# Shaping an antibody interface against the toxin BrnT

The target is BrnT, the ribonuclease toxin of a bacterial type II toxin-antitoxin system.

Target sequence: MKNPRLSSSINLKSDRLLEIRAKSEGEPRFLLIGMISEKHWSAVVTYREERIRLISVRRSRKKEVDIYES

Starting antibody Fv, with VH and VL each numbered sequentially: VH: EVQLQESGAELVRPGTSVKMSCKAAGYTFTKYPMGWVKQRPGHGLEWIGDIIAGNGYTNYNEKFKGKATLTADTSSSTAYMQLSSLTSEDSALYYCARHAKLLSKALDYWGQGTLVTVSA VL: DIVMTQSPASLSASVGETVTITCRASENVYDMLTWYQQKQGKSPQLLVYNAKRLAEGVPSRFSGSGSGTQFSLKINSLQPEDFGSYYCQHTSSLPLTFGTGTKLEIK

Folding the sequences together gives this model.
Amino acid sequence: MKNPRLSSSINLKSDRLLEIRAKSEGEPRFLLIGMISEKHWSAVVTYREERIRLISVRRSRKKEVDIYES
Amino acid sequence: EVQLQESGAELVRPGTSVKMSCKAAGYTFTKYPMGWVKQRPGHGLEWIGDIIAGNGYTNYNEKFKGKATLTADTSSSTAYMQLSSLTSEDSALYYCARHAKLLSKALDYWGQGTLVTVSA
Amino acid sequence: DIVMTQSPASLSASVGETVTITCRASENVYDMLTWYQQKQGKSPQLLVYNAKRLAEGVPSRFSGSGSGTQFSLKINSLQPEDFGSYYCQHTSSLPLTFGTGTKLEIK
Repeated sequence: MKNPRLSSSINLKSDRLLEIRAKSEGEPRFLLIGMISEKHWSAVVTYREERIRLISVRRSRKKEVDIYES
Repeated sequence: EVQLQESGAELVRPGTSVKMSCKAAGYTFTKYPMGWVKQRPGHGLEWIGDIIAGNGYTNYNEKFKGKATLTADTSSSTAYMQLSSLTSEDSALYYCARHAKLLSKALDYWGQGTLVTVSA
Repeated sequence: DIVMTQSPASLSASVGETVTITCRASENVYDMLTWYQQKQGKSPQLLVYNAKRLAEGVPSRFSGSGSGTQFSLKINSLQPEDFGSYYCQHTSSLPLTFGTGTKLEIK
């Protein structure tokens, strides 16, 4: 389920976000992992025309949290 | 403020391995990929790969798989690259450089380079 | 692999001249194109990212343009500190290949 506060917080400074290149054909996709109010969220994005386009958002999976916290 | 300090020059023999280091300061080491770039006269710049510290999440240029191994130590904020089975083709200047993230994936800060000379 | 070809390979110009160098990608790289400047004996430095955004501290006489497969770097009113080598790099897909390079020399 999307959280409106998560969408706003995804615009936070990159120092708090982890970005992993995701597999894709054609247009590049990236997984952004971040933390809001002690909860980890993961977003799939693309970068187009100097903008971040959000494809999906969800709670982070365990493997994603492990990478973020390592 | 961001600083990347690479280890000193290496003179090594063919068939051996070498491990160089890149100490990072001035930013959150675990949240930016560290890239590695090879420079030889006549061959320009070649991207070797990158690593996100911690769990060691890596991407390699296929050309360098089996040649280069990227690791990192989060406690010392240091990235490492090991080159194995050295040949004269591995003689080059090797840079570490930080990948920016979000809108840009540019290498925004570079180390001074580590010169590797492979000599019989 | 996406092949990045720069033109010209070398260029001689005088202080005060305006020059343009180009970078062509063998496949669409969108706007994920970066320019680096490398002065003799120094590490490369970020100059332009996302095809046309100047890095911090880069003078406005530099400008980047293009998208897709055709990109240009323009330097208006060359200054002595602008001589050196210029490299493009795409970051669209792995591997993140560099262009062939352009050496800019003083005439």

Every structure here is computed, and the effect of each sequence change is inferred from those predictions rather than measured.

## CDR-H3 and its neighbours

What happens with VH K31Y/L103F and VL L96R? VH Lys31 rests on target Leu18 and Tyr68, hydrogen-bonding to the latter's backbone. VH Leu103 lies against target Tyr47, Glu50 and Arg51, and VL Leu96 grazes target Arg21. Computed binding drops sharply, and the model cannot place the antibody reliably. The added rings may crowd the interface, or the new arginine may repel target Arg21.

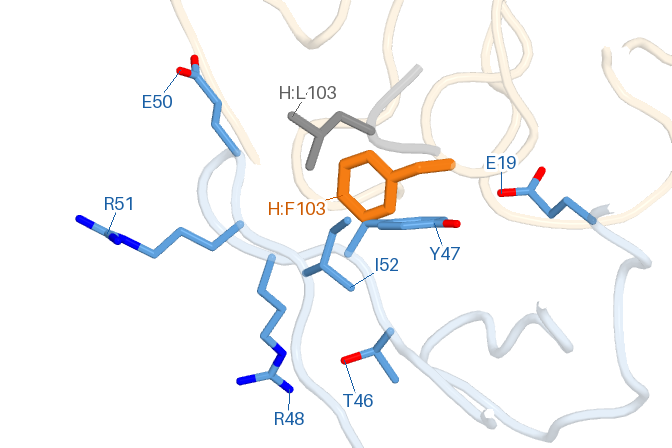
VH L103F laid onto the earlier pose near target Tyr47, Glu50 and Arg51, with the old side chain gray, the new one orange and target residues blue. These views use one predicted model apiece and draw its polar contacts as dashes; the text follows the consensus of the predictions, so the two can differ.

How does VH Y32R/L102V/L103F fare? VH Tyr32 hydrogen-bonds to target Ser14 and Asp15. VH Leu102, beside Leu103, touches target Leu17 and Leu32 and makes a backbone hydrogen bond to target Glu19. This mutant is a far poorer predicted binder, with no trustworthy pose. Valine may be too short for that hydrophobic patch, although L103F, shared with the previous mutant, is also suspect.

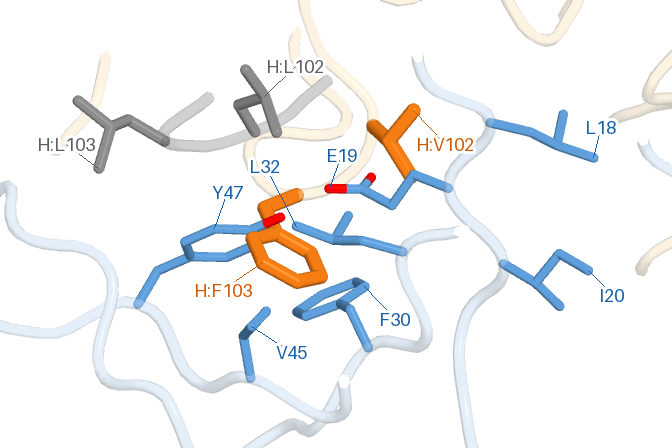
VH L102V/L103F laid onto the earlier pose near target Glu19, Leu32 and Tyr47.

What about VH K105V with VL L94E? VH Lys105 forms a salt bridge with target Glu19 and lies along target Phe30 and Tyr47, while VL Leu94 leans on target Arg21. By the model, the mutant is much less likely to bind, and its placement is uncertain. Valine cannot form a salt bridge, which may matter here, and any attraction between the new glutamate and target Arg21 does not rescue the pair.

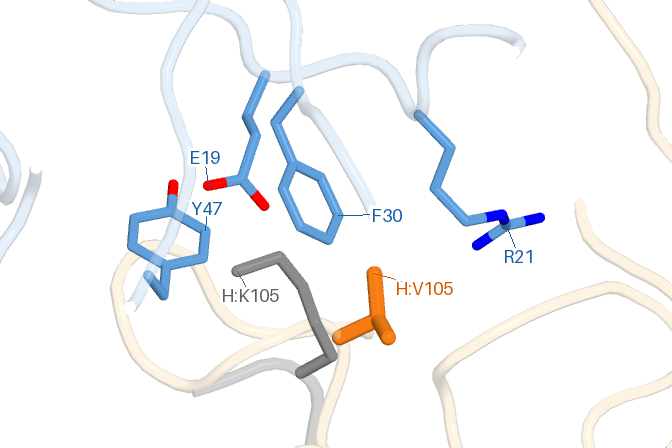
VH K105V beside target Glu19, Arg21, Phe30 and Tyr47.

Suppose we combine VH L102K and VL S92D? The first replaces the leucine on target Leu17 and Leu32, and the second a serine whose backbone hydrogen-bonds to target Arg21. Computed binding goes down steeply, and no reliable complex emerges. A plausible cause is the cost of stripping water from a charged lysine to bury it among leucines, though the aspartate may contribute.

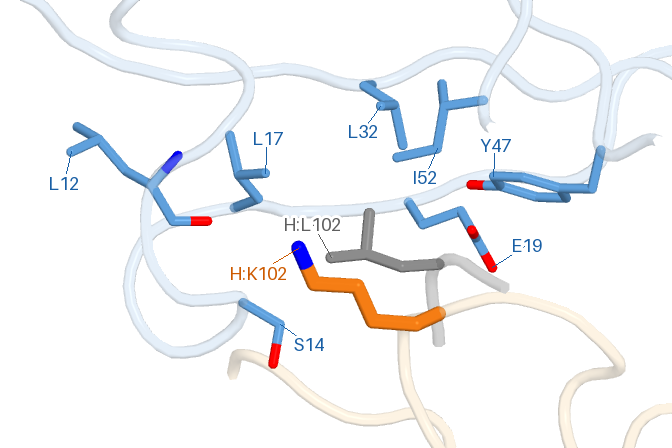
VH L102K laid onto the earlier pose near target Leu12, Leu17, Leu32 and Ile52.

## CDR-H2 and the target's helix

Where do VH Y57T/K105R and VL L94P lead? VH Tyr57 covers target Ile20, VH Lys105 pairs with target Glu19, and VL Leu94 touches target Arg21. The result is a much poorer predicted binder without a dependable pose. Keeping a positive charge at VH 105 is not enough in this combination. Threonine offers less surface than tyrosine, and proline may distort CDR-L3.

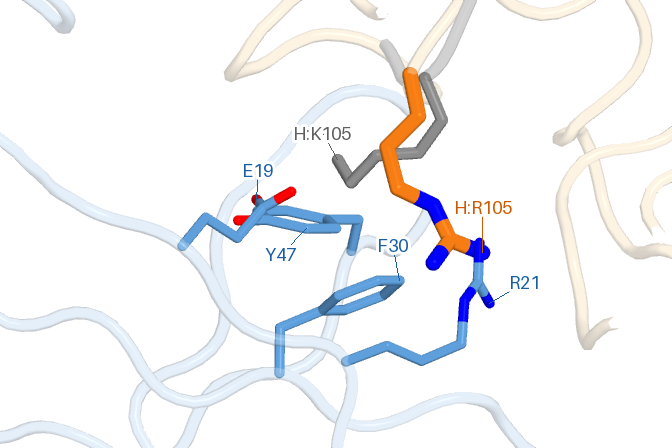
VH K105R laid onto the earlier pose near target Glu19, Arg21, Phe30 and Tyr47.

What does VH I52D/Y57E do? VH Ile52 sits on target Leu18, and VH Tyr57 on target Ile20. The model finds this mutant far less likely to bind and cannot settle on its position. Both changes put carboxylates where nonpolar surfaces met, so lost hydrophobic contact is a reasonable explanation. Starting with six-carbon rings or branched chains and ending with acids also makes this loop much more negative.

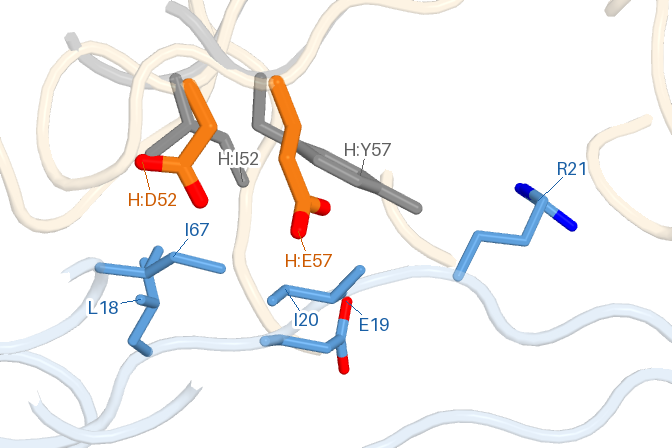
VH I52D/Y57E laid onto the earlier pose near target Leu18, Ile20 and Ile67.

How will VH N55K/S104A with VL S92A turn out? VH Asn55 touches Ile67 in the target's helix, VH Ser104 has no consistent partner, and VL Ser92 has its backbone bond to target Arg21. Computed binding goes up, and this mutant becomes the working design.

VH Lys55 reaches target Asp66 and Ser70, with a backbone hydrogen bond to the serine. VH Ala104 meets target Tyr47, and VL Ala92 keeps the bond to Arg21, which needs no hydroxyl. Elsewhere, VH Leu102 gains target Leu12, while VH Ile52 leaves target Leu18. Lysine's reach and alanine's small nonpolar surface may both help, but their effects cannot be separated.

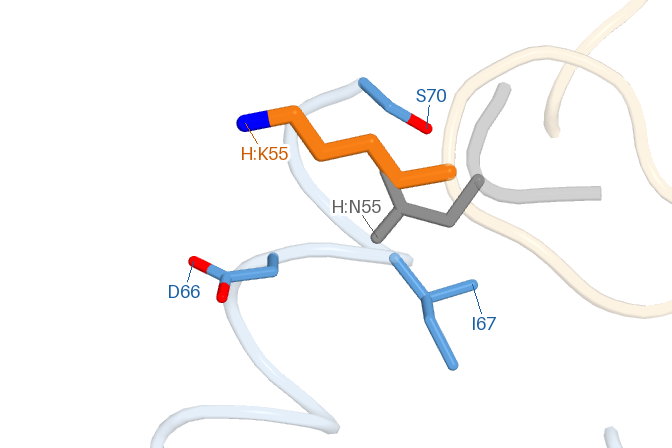
VH N55K beside target Asp66, Ile67 and Ser70.

## The surface around target Arg21 and Phe30

What follows from VH K105D and VL Y30W? In the working design, VH Lys105 touches target Phe30 but no longer pairs with Glu19. VL Tyr30 lies over target Gly26, Glu27 and Pro28, hydrogen-bonding to the Glu27 backbone. The mutant is a better predicted binder, and both changes carry forward.

VH Asp105 forms a salt bridge with target Arg21 while staying against Phe30. VL Trp30 covers the same loop without the hydrogen bond, and VL Ala92 loses its bond to Arg21. The new charge pair and the broader ring are both plausible contributors. With acidic and basic target residues close together, reversing a binder charge can simply switch its partner.

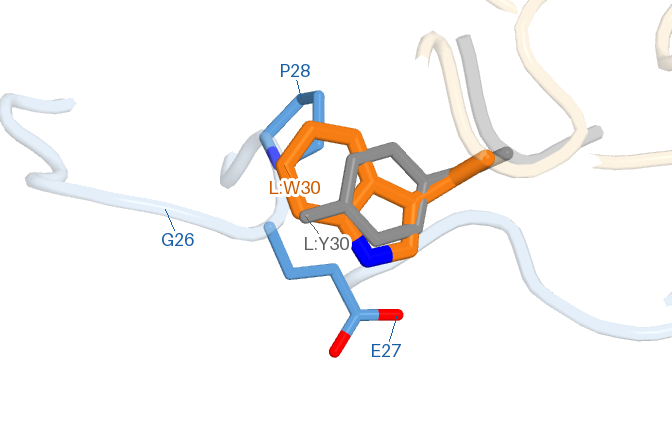
VL Y30W against target Gly26, Glu27 and Pro28.

And VH L102F with VL R53Y/S93T? VH Leu102 now nestles among target Leu12, Leu32 and Ile52, with backbone bonds to target Glu19 and Tyr47. VL Arg53 touches target Glu50 and bonds to its backbone, and VL Ser93 only brushes target Arg21. Computed binding falls a long way.

VH Phe102 loses target Leu12, Ile52 and the bond to Tyr47, whose ring also parts from VH Ala104 and VL Met32 and Asn50. VL Tyr53 touches target Met1 and Glu50 without the hydrogen bond, and VL Thr93 remains marginal. The phenylalanine may be disturbing the fit around target Tyr47.

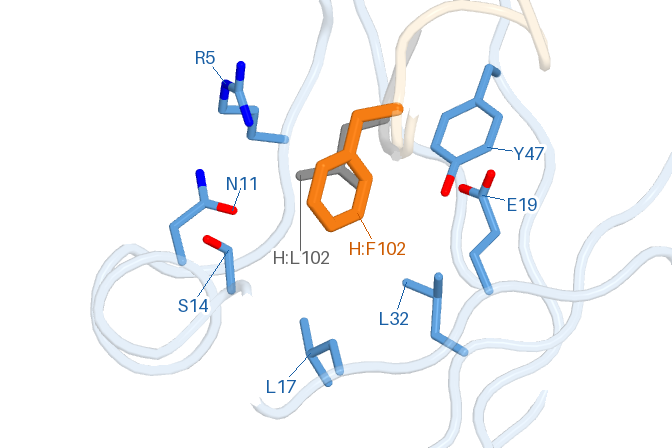
VH L102F near target Leu17, Glu19, Leu32 and Tyr47.

What if the change is VL A92V/L96W? Both original residues skim target Arg21, and VL Ala92 also skims target Pro28. This mutant is far less likely to bind, by the model, which finds no convincing arrangement. Light contact need not mean spare room: the larger side chains may crowd Arg21 or reshape CDR-L3.

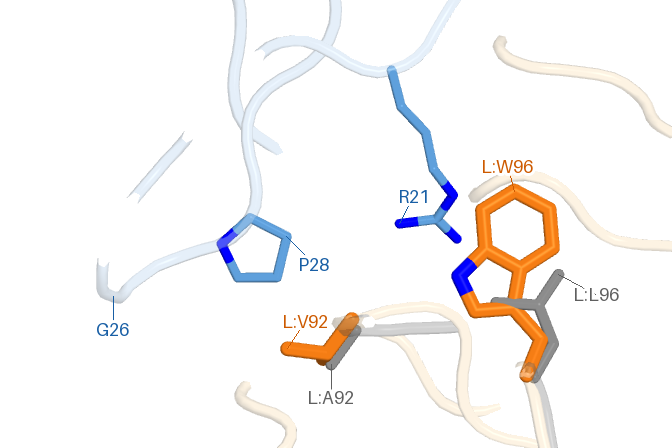
VL A92V/L96W laid onto the earlier pose near target Arg21, Gly26 and Pro28.

## CDR-H1 and the strand at target Ile20

How do VH P33E/I52V and VL L96R behave together? VH Pro33 just reaches target Glu19, VH Ile52 now rests on target Ile67, and VL Leu96 is at the fringe of target Arg21. They make a far poorer predicted binder, whose pose is unresolved. Repulsion is a likely factor, since glutamate would sit near target Glu19 and arginine near target Arg21.

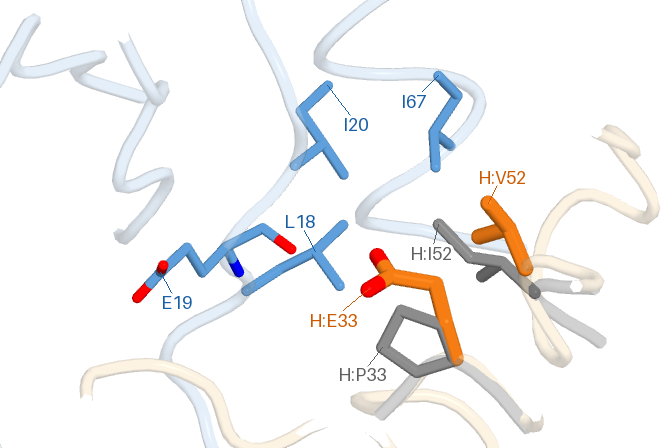
VH P33E/I52V laid onto the earlier pose near target Glu19, Ile20 and Ile67.

What becomes of VH T28V/Y32H/P33F? VH Thr28 lies against target Asp15, VH Tyr32 now only grazes that residue, and VH Pro33 has its faint contact with target Glu19. By the model, this mutant is more likely to bind, and it takes over as the working design.

VH Val28 stays on target Asp15, VH His32 has no lasting contact, and VH Phe33 settles on target Ile20. The unchanged VH Asp50 gains a salt bridge to target Arg21, although VL Thr91 loses its backbone bond there. A ring covering the isoleucine is an appealing explanation, but it is not tested alone.

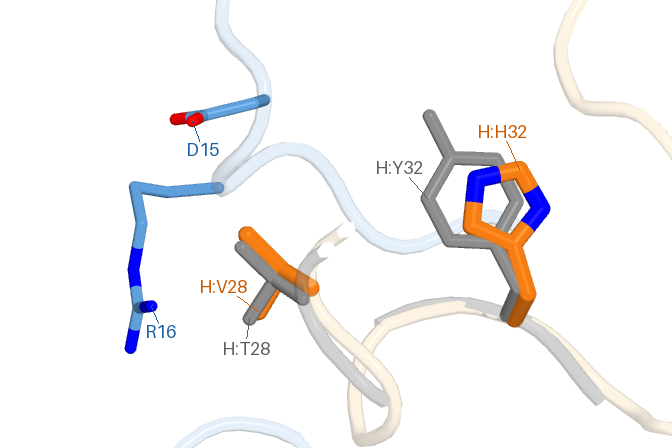
VH T28V/Y32H beside target Asp15 and Arg16.

## The target's Gly26 loop and the sheet beside it

What is the effect of VH D105P with VL W30G? VH Asp105 pairs with target Arg21 and touches Phe30, while VL Trp30 covers target Gly26 through Pro28. Computed binding goes down heavily.

VH Pro105 touches target Phe30 and Tyr47, but VL Gly30 holds nothing steadily. Target Arg21 loses its salt bridges to VH 105 and Asp50, regaining backbone bonds from VL Thr91 and Ala92. Those bonds apparently cannot make up for the missing charge pairs and ring together.

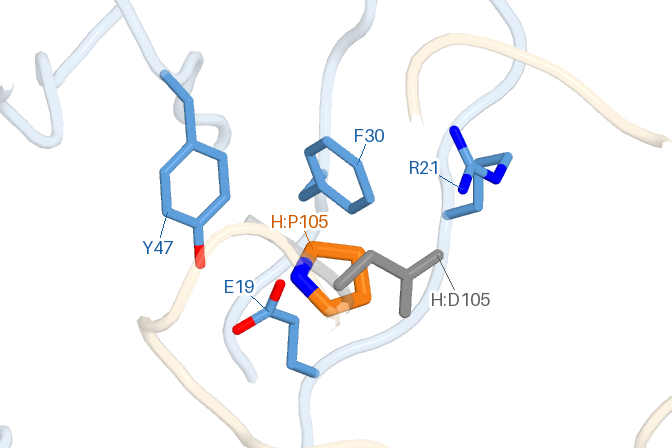
VH D105P near target Glu19, Arg21, Phe30 and Tyr47.

Where do VH K55N/L102F and VL A92Y leave us? VH Lys55 touches target Ser70, VH Leu102 sits among target Leu12, Leu17, Leu32 and Ile52, and VL Ala92 brushes target Pro28. The mutant is a poorer predicted binder, though the drop is smaller than in the earlier losses.

VL Tyr92 lies on target Gly26 and Pro28 and hydrogen-bonds to the backbone from Ser24 to Gly26. However, VH Asn55 has no stable partner. VH Phe102 again gives up target Ile52 and the bond to Tyr47, and VH Ala104 again leaves that tyrosine. This repeated pattern suggests that phenylalanine fits less well than leucine.

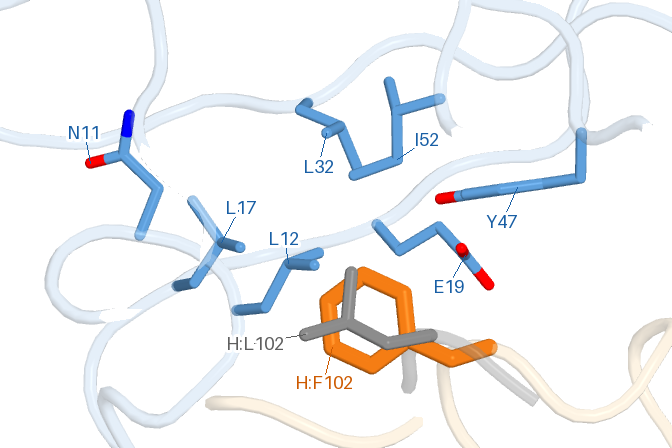
VH L102F among target Leu12, Leu17, Leu32, Tyr47 and Ile52.

## VH Lys101 and the flanking loops

What does the model make of VH F33L/Y57D/K101S? VH Phe33 covers target Ile20, and VH Tyr57 now lies on target Ile67. VH Lys101 runs along target Leu17 and Glu19, bonding to the Leu17 backbone. The mutant is much less likely to bind, by the model, and has no credible pose. Every change shrinks a contacting side chain, so the losses may add up.

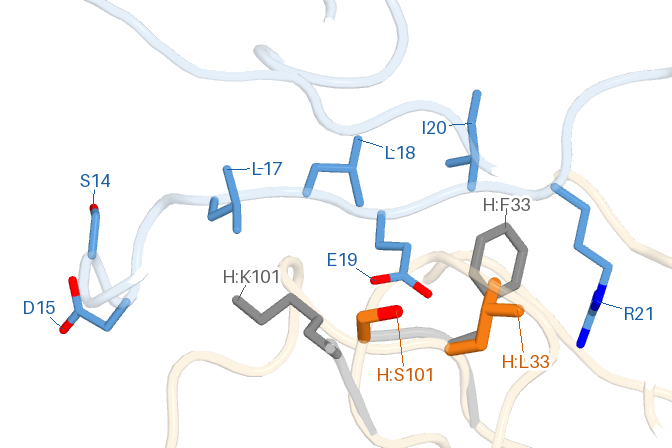
VH F33L/K101S laid onto the earlier pose near target Leu17, Glu19 and Ile20.

How about VH Y57L/K101N with VL K52R? These replace the tyrosine on target Ile67, the lysine bonded to target Leu17, and VL Lys52, which touches target Glu50. Computed binding drops greatly, and the antibody docks differently.

VH Leu57 meets target Asp66 and Ile67, VH Asn101 moves to target Ala22, and VL Arg52 finds no regular partner. Lysine's length and charge at VH 101 may help fix the orientation, but these contacts cannot identify what causes the shift.

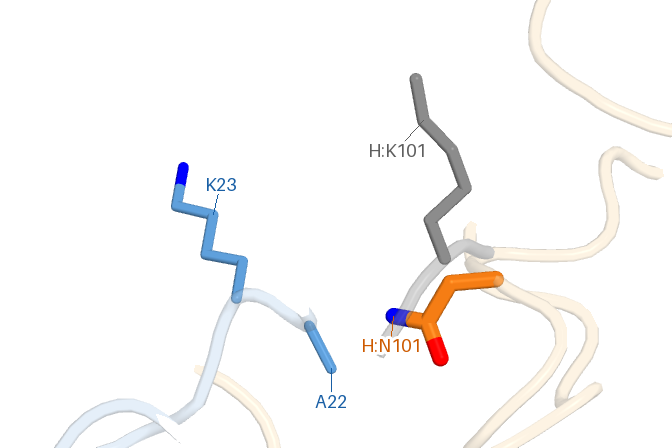
VH K101N near target Ala22 and Lys23, with the old binder laid onto the new pose.

What comes of VH F33S/K55R and VL R53F? VH Phe33 rests on target Ile20, VH Lys55 on target Ser70, and VL Arg53 bonds to the backbone of target Glu50. This is a much poorer predicted binder.

VH Ser33 loses hold of the target, VH Arg55 shifts to target Asp66, and VL Phe53 touches Glu50 without a hydrogen bond. The salt bridge from VH Asp50 to target Arg21 also disappears. Because it arrived alongside VH Phe33, the ring may help position it.

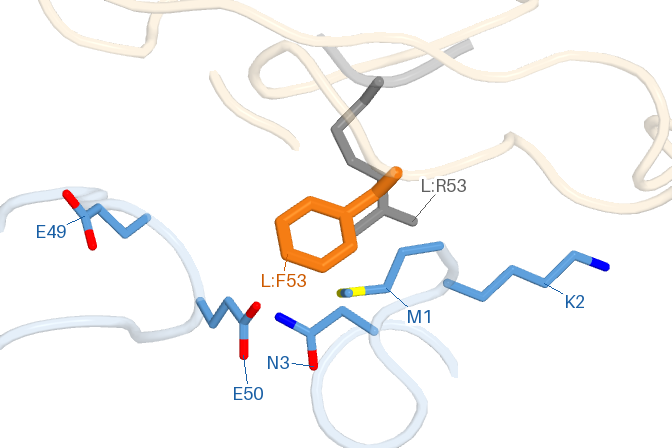
VL R53F near target Glu49 and Glu50.

## What BrnT asks of a binder

The best design carries VH T28V/Y32H/P33F/N55K/S104A/K105D and VL Y30W/S92A. It is a far better predicted binder than the starting antibody, and its interface is modelled with confidence.

Final sequence: VH: EVQLQESGAELVRPGTSVKMSCKAAGYVFTKHFMGWVKQRPGHGLEWIGDIIAGKGYTNYNEKFKGKATLTADTSSSTAYMQLSSLTSEDSALYYCARHAKLLADALDYWGQGTLVTVSA VL: DIVMTQSPASLSASVGETVTITCRASENVWDMLTWYQQKQGKSPQLLVYNAKRLAEGVPSRFSGSGSGTQFSLKINSLQPEDFGSYYCQHTASLPLTFGTGTKLEIK

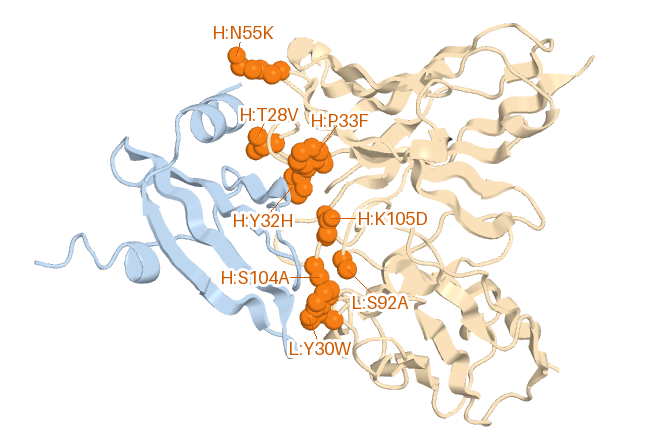
The final complex, with the target pale blue, the binder pale orange and side chains that differ from the start as orange spheres.

Since the changes come in groups, these preferences are inferences. At the centre, the predictions favor leucine at VH 102, fitted among target Leu12, Leu17, Leu32 and Ile52 with backbone bonds to target Glu19 and Tyr47. Beside it, they favor a long lysine at VH 101 along target Leu17 and a small alanine at VH 104 against target Tyr47. Target Arg21 is best met by aspartates at VH 50 and 105.

Around this centre, the predictions favor aromatic rings: VH Phe33 on target Ile20, VH Tyr57 on target Ile67, and VL Trp30 over target Gly26 through Pro28. At the edges, they keep VH Lys31 at target Tyr68, VH Lys55 at target Ser70, and VL Arg53 at target Glu50.

They disfavor mutants that put charges on the hydrophobic patches, shrink those rings, replace either leucine at VH 102 and 103, or place a bulky or positive side chain at VL 96 beside target Arg21.